Engineer: The target is a DUF4325 domain-containing protein from Oceanospirillaceae: MKTYKMQEIFGIVCGDGTKALTFLKDCVLPSLQEKNSTVFDFEGVRVLSSSFSNALFGNLIINEGKSALTQIRFVNTSSLVQSEIKSGITLGLSKHSMKWHSEAITA

The starting nanobody, numbered sequentially along its chain, is: QVKLEESGGGLVQAGGSLRLSCAASGSTFGLIIMGWFRQAPGKEREFVADIMTRSGITYYADSVKGRFTIYRDNYKNTVYLQMNSLKPEDTAVYYCNAYDLDRLLYYWGQGTQVTVSS

The predicted pose of the binder on its target:
Amino acid sequence: MKTYKMQEIFGIVCGDGTKALTFLKDCVLPSLQEKNSTVFDFEGVRVLSSSFSNALFGNLIINEGKSALTQIRFVNTSSLVQSEIKSGITLGLSKHSMKWHSEAITA
Amino acid sequence: QVKLEESGGGLVQAGGSLRLSCAASGSTFGLIIMGWFRQAPGKEREFVADIMTRSGITYYADSVKGRFTIYRDNYKNTVYLQMNSLKPEDTAVYYCNAYDLDRLLYYWGQGTQVTVSS
């Protein structure tokens, strides 16, 4: 199990989508591809921007498919942070459906 | 807040059929994916099939394509897995699951045993 303390990594405001993409590629995707459970801990994060959430969570689903949702959890999220996570997940699921209608995600 | 209850498992001969049911109860509004995973003894849990509840789009593992069909009754918050042409390799505990977008997590049922004999 791998836990990312998002405030420690990105600060009180998670707003930089470029940093989110780098984090996804360097840390999150390798861990998920080795079938590690992943926790995103948002304790202390006050703002999560749409660009950050789309870049991290939208692309997570696009790259790994919706089955990745069985490996990830979100904790210590405010209602505002939850709303942005939901938006990013929704975007990823929408693009996943359009690209891979005929393909089941490998377990 | 969400509870998933599986039913329909049992013993069946190879080539036979079973239909699994999974009824969701509680606060089901946020459930956007419902589906099935299975786990054989000594193996990792593997994806079988799921359905996107809003669009109705379905996905299947390669090992079950053409033999299994997933469908949903929106009015009863129930998902079904019709399993045809069963093989001994399909023997496993079948777990219903559902992704709750409002809570950002999967809910899991307790599982139902499916045993396919030669």

Analyst: Every structure here is a computed model of the target and binder together, so the binding outcomes are predictions rather than measurements.

Engineer: The first trial is Y99->W + L104->V. How does it fare?

Analyst: It ranks far worse in silico than the start. In CDR3, Y99 lies against the target's L69, while L104 nestles among target F74, Q82, I85 and K86. The variant has no reliable docking position. A larger ring may crowd one site, or a shorter branch may underfill the other.

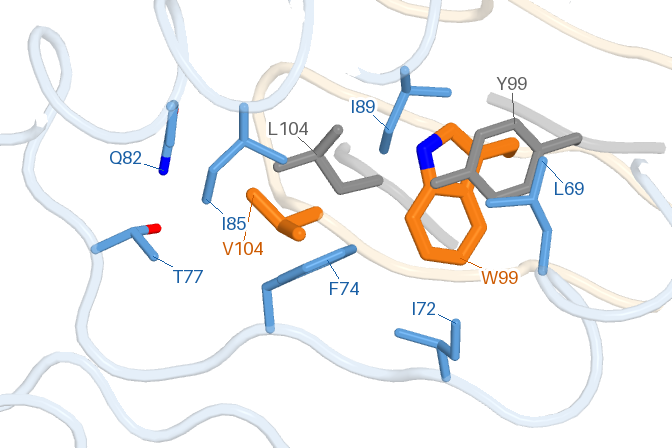
Y99->W and L104->V near target L69, F74, Q82 and I85, with old side chains gray, new ones orange and target residues blue. Throughout, dashed lines are the polar contacts of just the one model drawn; the text counts only contacts that most of the models share.

Engineer: What about I32->V + T58->I?

Analyst: The modelled interaction gets stronger, and this becomes the incumbent, carrying both mutations forward. Position 32 in CDR1 only grazes target L93 before and after, and position 58 in CDR2 has no lasting contact either way. The contacts don't explain the gain.

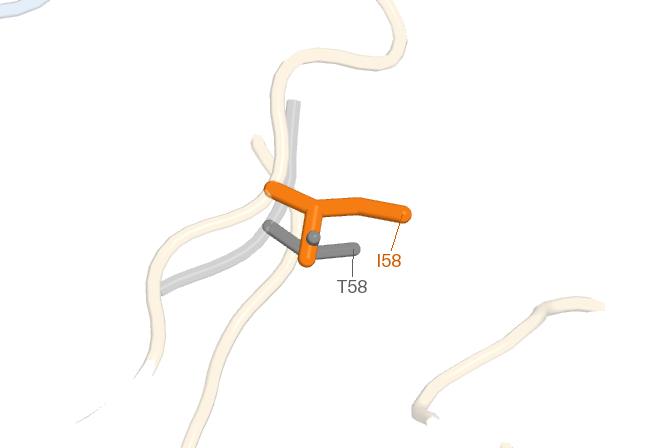
T58->I, with no target residue close enough to draw.

Engineer: What happens with D50->N + L101->E?

Analyst: It underperforms the incumbent by a wide margin in silico, and its placement becomes uncertain. D50 in CDR2 forms a salt bridge with target K66, which neutral asparagine cannot keep. L101 in CDR3 rests on target K86 and I89. Glutamate might seem to suit the lysine, but it would also put a charge against the isoleucine. Either change could be responsible.

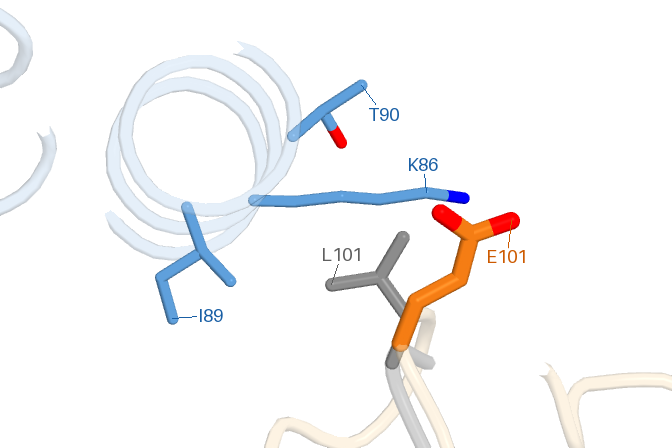
L101->E laid onto the earlier design's pose, beside target K86, I89 and T90.

Engineer: And L101->V + D102->S?

Analyst: The pair is predicted to diminish binding sharply. Valine still touches target K86 and I89, and binder I57 picks up target H101. However, D102 in CDR3 had a salt bridge to K86, whereas serine only brushes that lysine and target Q82. The lost charge pair is a plausible cause, though valine's shorter reach may contribute.

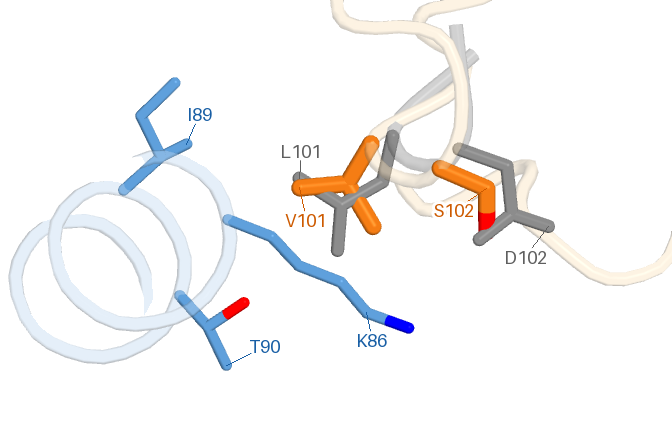
L101->V and D102->S beside target K86, I89 and T90.

Engineer: How does N97->G + L104->G do?

Analyst: It ranks far worse in silico, with no dependable pose. N97, at the base of CDR3, only skims target T70, but L104 covers target F74, Q82 and I85. Glycine leaves no side chain to fill that largely hydrophobic patch, and both mutations could loosen the loop.

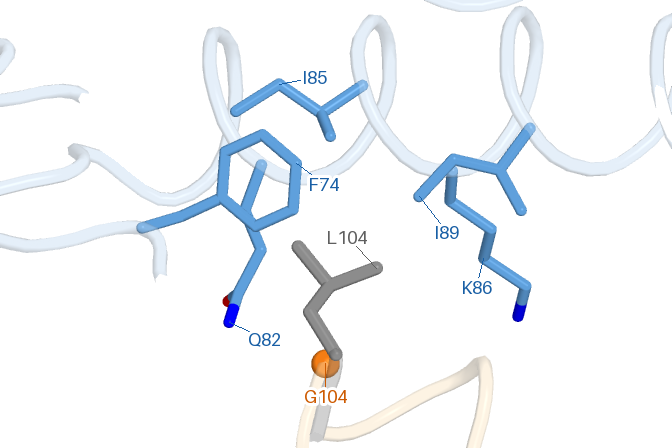
L104->G laid onto the earlier design's pose, facing target F74, Q82, I85, K86 and I89.

Engineer: What does D50->E + Y59->K do?

Analyst: The modelled interaction gets much weaker. Glutamate keeps the salt bridge to target K66 and also lies along its side chain, and binder I57 gains target H101. In CDR2, Y59 sat against target K66 and H96, while lysine meets target W100 instead. Losing the ring and adding a positive charge near K66 may be the cost, although the longer acid could also fit less well.

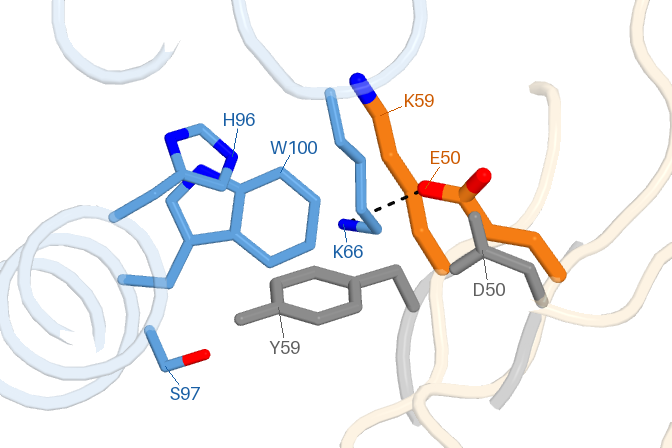
D50->E and Y59->K around target K66, H96, S97 and W100.

Engineer: What about Y59->H + Y99->L?

Analyst: It underperforms badly in silico and cannot be placed with confidence. The original tyrosines lean on target K66 and H96 from position 59 and on target L69 from position 99. Histidine offers a smaller ring and leucine none, so lost surface is a reasonable guess, though I can't say at which site.

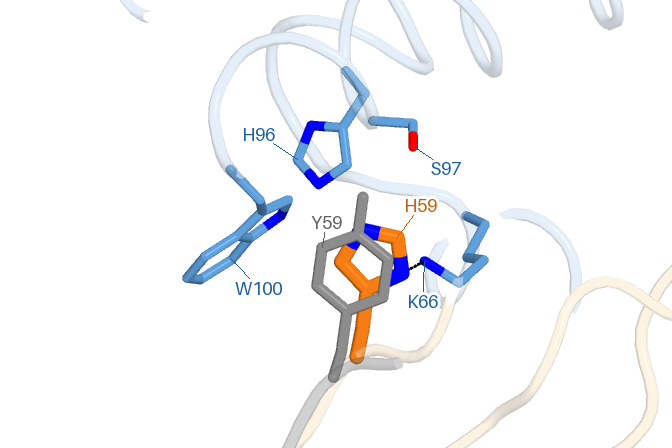
Y59->H near target K66, H96, S97 and W100.

Engineer: How does M52->Y + Y106->F compare?

Analyst: It ranks far worse in silico, despite some added contacts. M52 in CDR2 touches target K66 and L93, and tyrosine trades L93 for target S97. Binder Y59 also gains contact with S97, including a hydrogen bond to its backbone, and D50 settles against K66. In CDR3, F106 keeps the old tyrosine's contacts with target L69 and T70. The contacts give no clear reason for so large a drop.

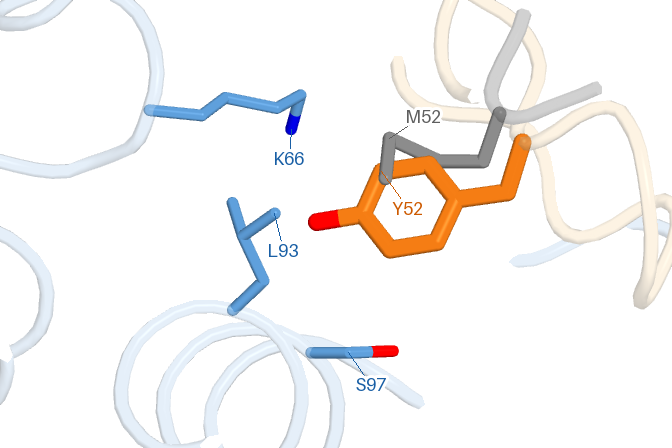
M52->Y beside target K66, L93 and S97.

Engineer: And N97->Y + D102->F?

Analyst: These are predicted to diminish binding greatly. Position 97 loses its light touch on target T70. At 102, the salt bridge to target K86 gives way to a hydrogen bond from the binder's backbone. Together with the serine variant, this suggests that K86 prefers an acidic partner, though neither trial changes D102 alone.

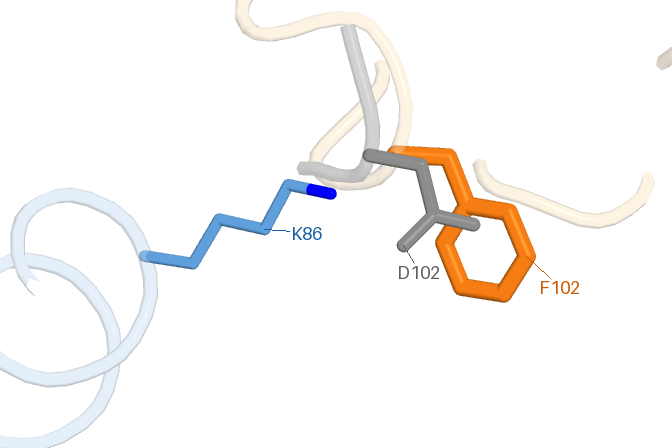
D102->F beside target K86.

Engineer: What comes of L101->Y + L104->F?

Analyst: The modelled interaction is far weaker, and no trustworthy pose emerges. The leucines fit against target K86 and I89 from position 101, and against target F74, Q82 and I85 from position 104. Aromatic rings offer plenty of nonpolar surface, but they are larger and flatter, so shape may matter as much as hydrophobicity.

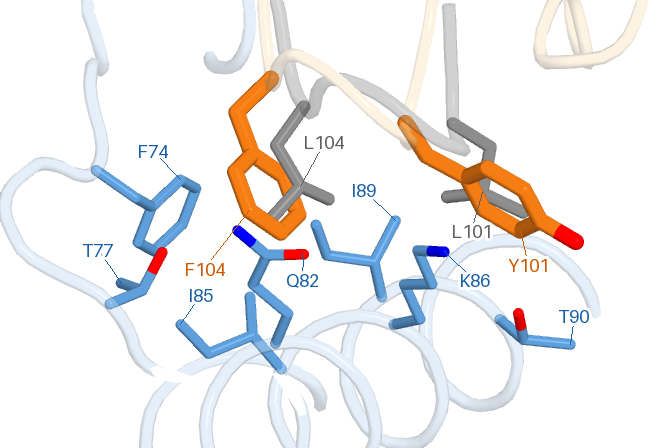
L101->Y and L104->F near target F74, Q82, I85, K86 and I89.

Engineer: How about N97->Y + L101->A?

Analyst: It underperforms heavily in silico, with its docking unresolved. Alanine would give up most of leucine's reach toward target K86 and I89, while tyrosine adds bulk where asparagine only grazed target T70. The earlier variant with Y97 kept a pose, which casts suspicion on alanine, but that variant also differed at 102.

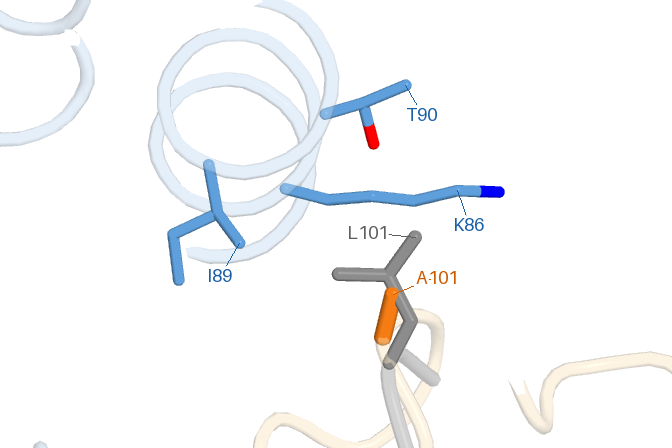
L101->A facing target K86, I89 and T90.

Engineer: What does M52->F + I57->R give?

Analyst: It ranks worse in silico. Phenylalanine preserves methionine's contacts with target K66 and L93. Position 57 in CDR2 exchanges a faint contact with target S97 for an equally faint one with target H101. Ring bulk or the added charge might be unwelcome, but the contacts don't settle it.

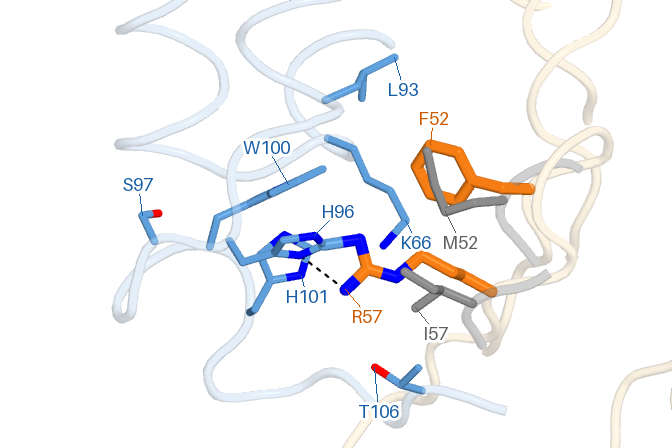
M52->F and I57->R near target K66, L93, S97 and H101.

Engineer: And M52->Q + L104->T?

Analyst: The predicted interaction gets much weaker, and the binder has no convincing placement. Both mutations make a nonpolar side chain polar, at 52 beside target K66 and L93 and at 104 beside target F74, Q82 and I85. Burying an amide or hydroxyl without a hydrogen-bond partner is costly, which may apply at either site.

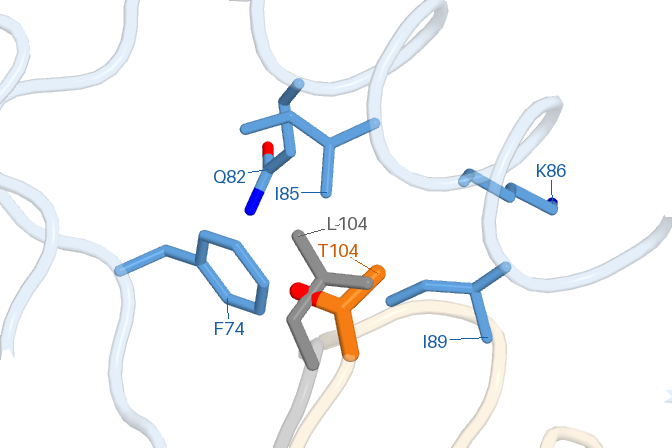
L104->T laid onto the earlier design's pose, near target F74, Q82, I85, K86 and I89.

Engineer: How does I57->L + L104->Q fare?

Analyst: It ranks far worse in silico, again without a settled pose. The change at 57 is conservative and affects only a glancing contact with target S97. I suspect glutamine more, because it would bring a polar amide to target F74 and I85. Every replacement of L104 so far has lost the pose, although each came with another mutation.

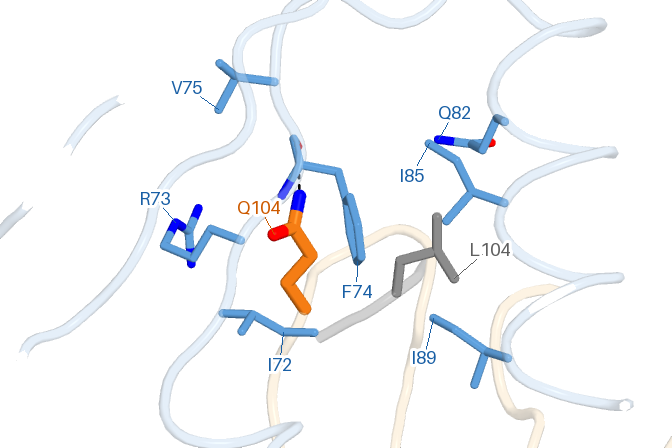
L104->Q near target I72, F74, Q82, I85 and I89.

Engineer: What about M52->L + L105->R?

Analyst: It outperforms the incumbent in silico and takes its place, so both mutations stay. Leucine remains against target K66 but lets go of target L93, and binder Y59 gains a hydrogen bond to target H96. Binder position 105 in CDR3 makes no persistent contact as leucine or arginine. A compact nonpolar residue at 52 may help CDR2 settle, and arginine may suit an exposed site, but their contributions can't be separated.

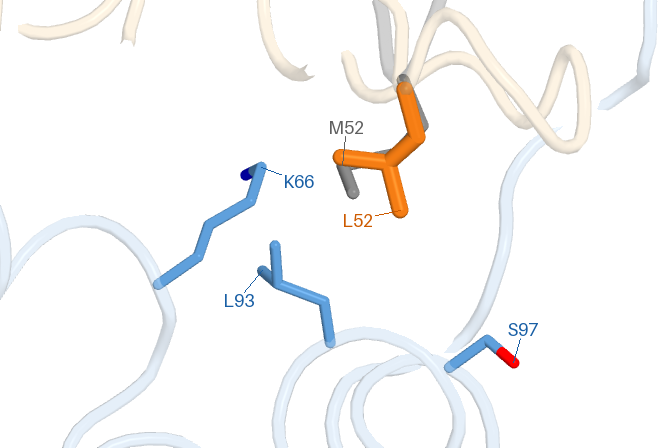
M52->L beside target K66, L93 and S97.

Engineer: What happens with G30->S + I57->S?

Analyst: Predicted binding is about unchanged, and the incumbent stays. Position 30 in CDR1 has no stable contact either way. In this incumbent I57 rests on target I105, whereas serine only skims target S97, S102 and I105. Meanwhile, binder V32 gains packing with target L93, and binder I58 with target E103. These shifts may offset one another.

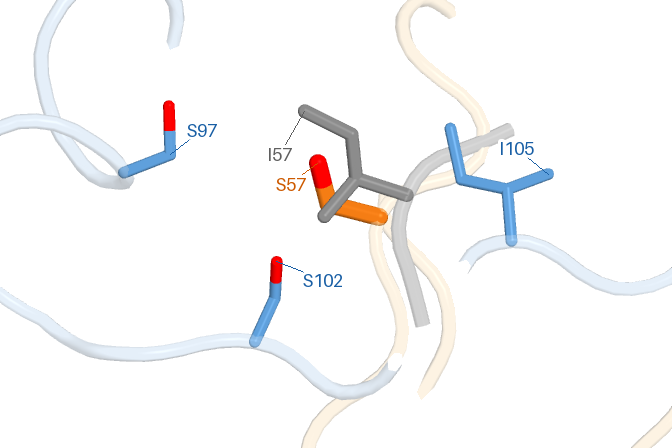
I57->S near target S97, S102 and I105.

Engineer: And M34->E + R103->A?

Analyst: It underperforms the incumbent in silico. Neither binder position, 34 in CDR1 or 103 in CDR3, holds a contact with the target before or after, so the contacts offer no explanation. The methionine at this position usually points into a nanobody's core, where a charge could disturb the fold.

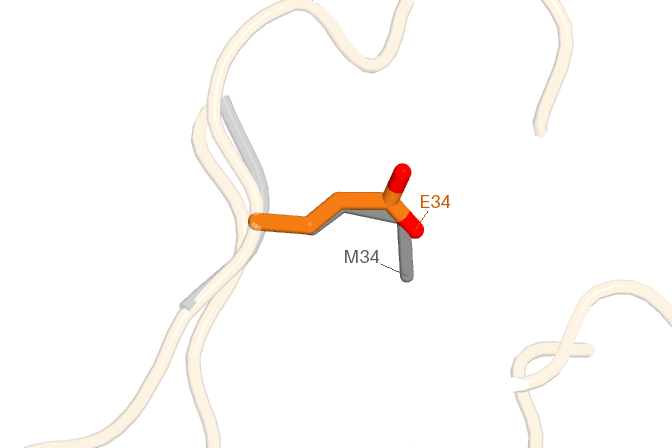
M34->E, with no target residue close enough to draw.

Engineer: Which design is best overall?

Analyst: The one carrying I32->V + T58->I + M52->L + L105->R. It ranks far better in silico than the start, and its interface is predicted with confidence.

Its sequence is: QVKLEESGGGLVQAGGSLRLSCAASGSTFGLVIMGWFRQAPGKEREFVADILTRSGIIYYADSVKGRFTIYRDNYKNTVYLQMNSLKPEDTAVYYCNAYDLDRLRYYWGQGTQVTVSS

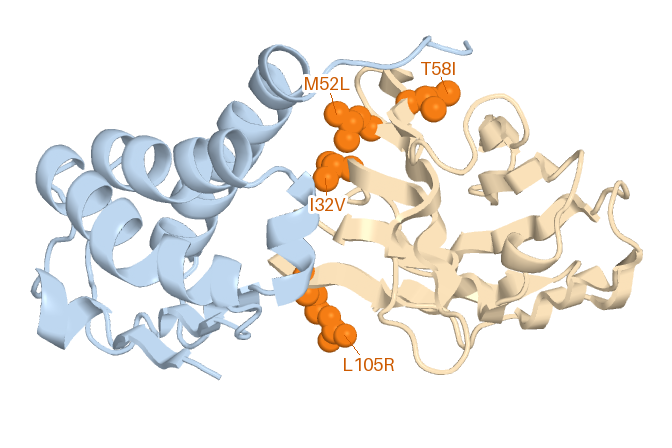
The final complex, with the target pale blue, the binder pale orange and side chains that differ from the start shown as orange spheres.

Engineer: What does this target want from a binder?

Analyst: The predictions favor nonpolar side chains of the right shape, flanked by acids that meet the target's lysines. In CDR3, that means leucine at 104 for target F74 and I85, leucine at 101 for target K86 and I89, and aspartate at 102 to pair with K86. Tyrosines at 99 and 106 cover target L69, while Y106 and the framework's F37 and W108 surround target T70.

Target K66 is the other focus. Binder D50 supplies its salt bridge, and I33, L52 and Y59 enclose it, with Y59 also hydrogen-bonding to target H96. At the edges, binder E44 pairs with target K35, and the backbone of binder I58 hydrogen-bonds to that of target E103. Position 57 appears able to take a small polar residue.

The predictions disfavor shrinking, enlarging or adding polarity to the leucines at 101 and 104, removing the acids at 50 and 102, replacing the tyrosines at 59 and 99, and putting a ring or an amide at 52. Because the mutations came in pairs, each of these preferences is an inference. The predicted gains came from changes that left those leucines, acids and tyrosines in place.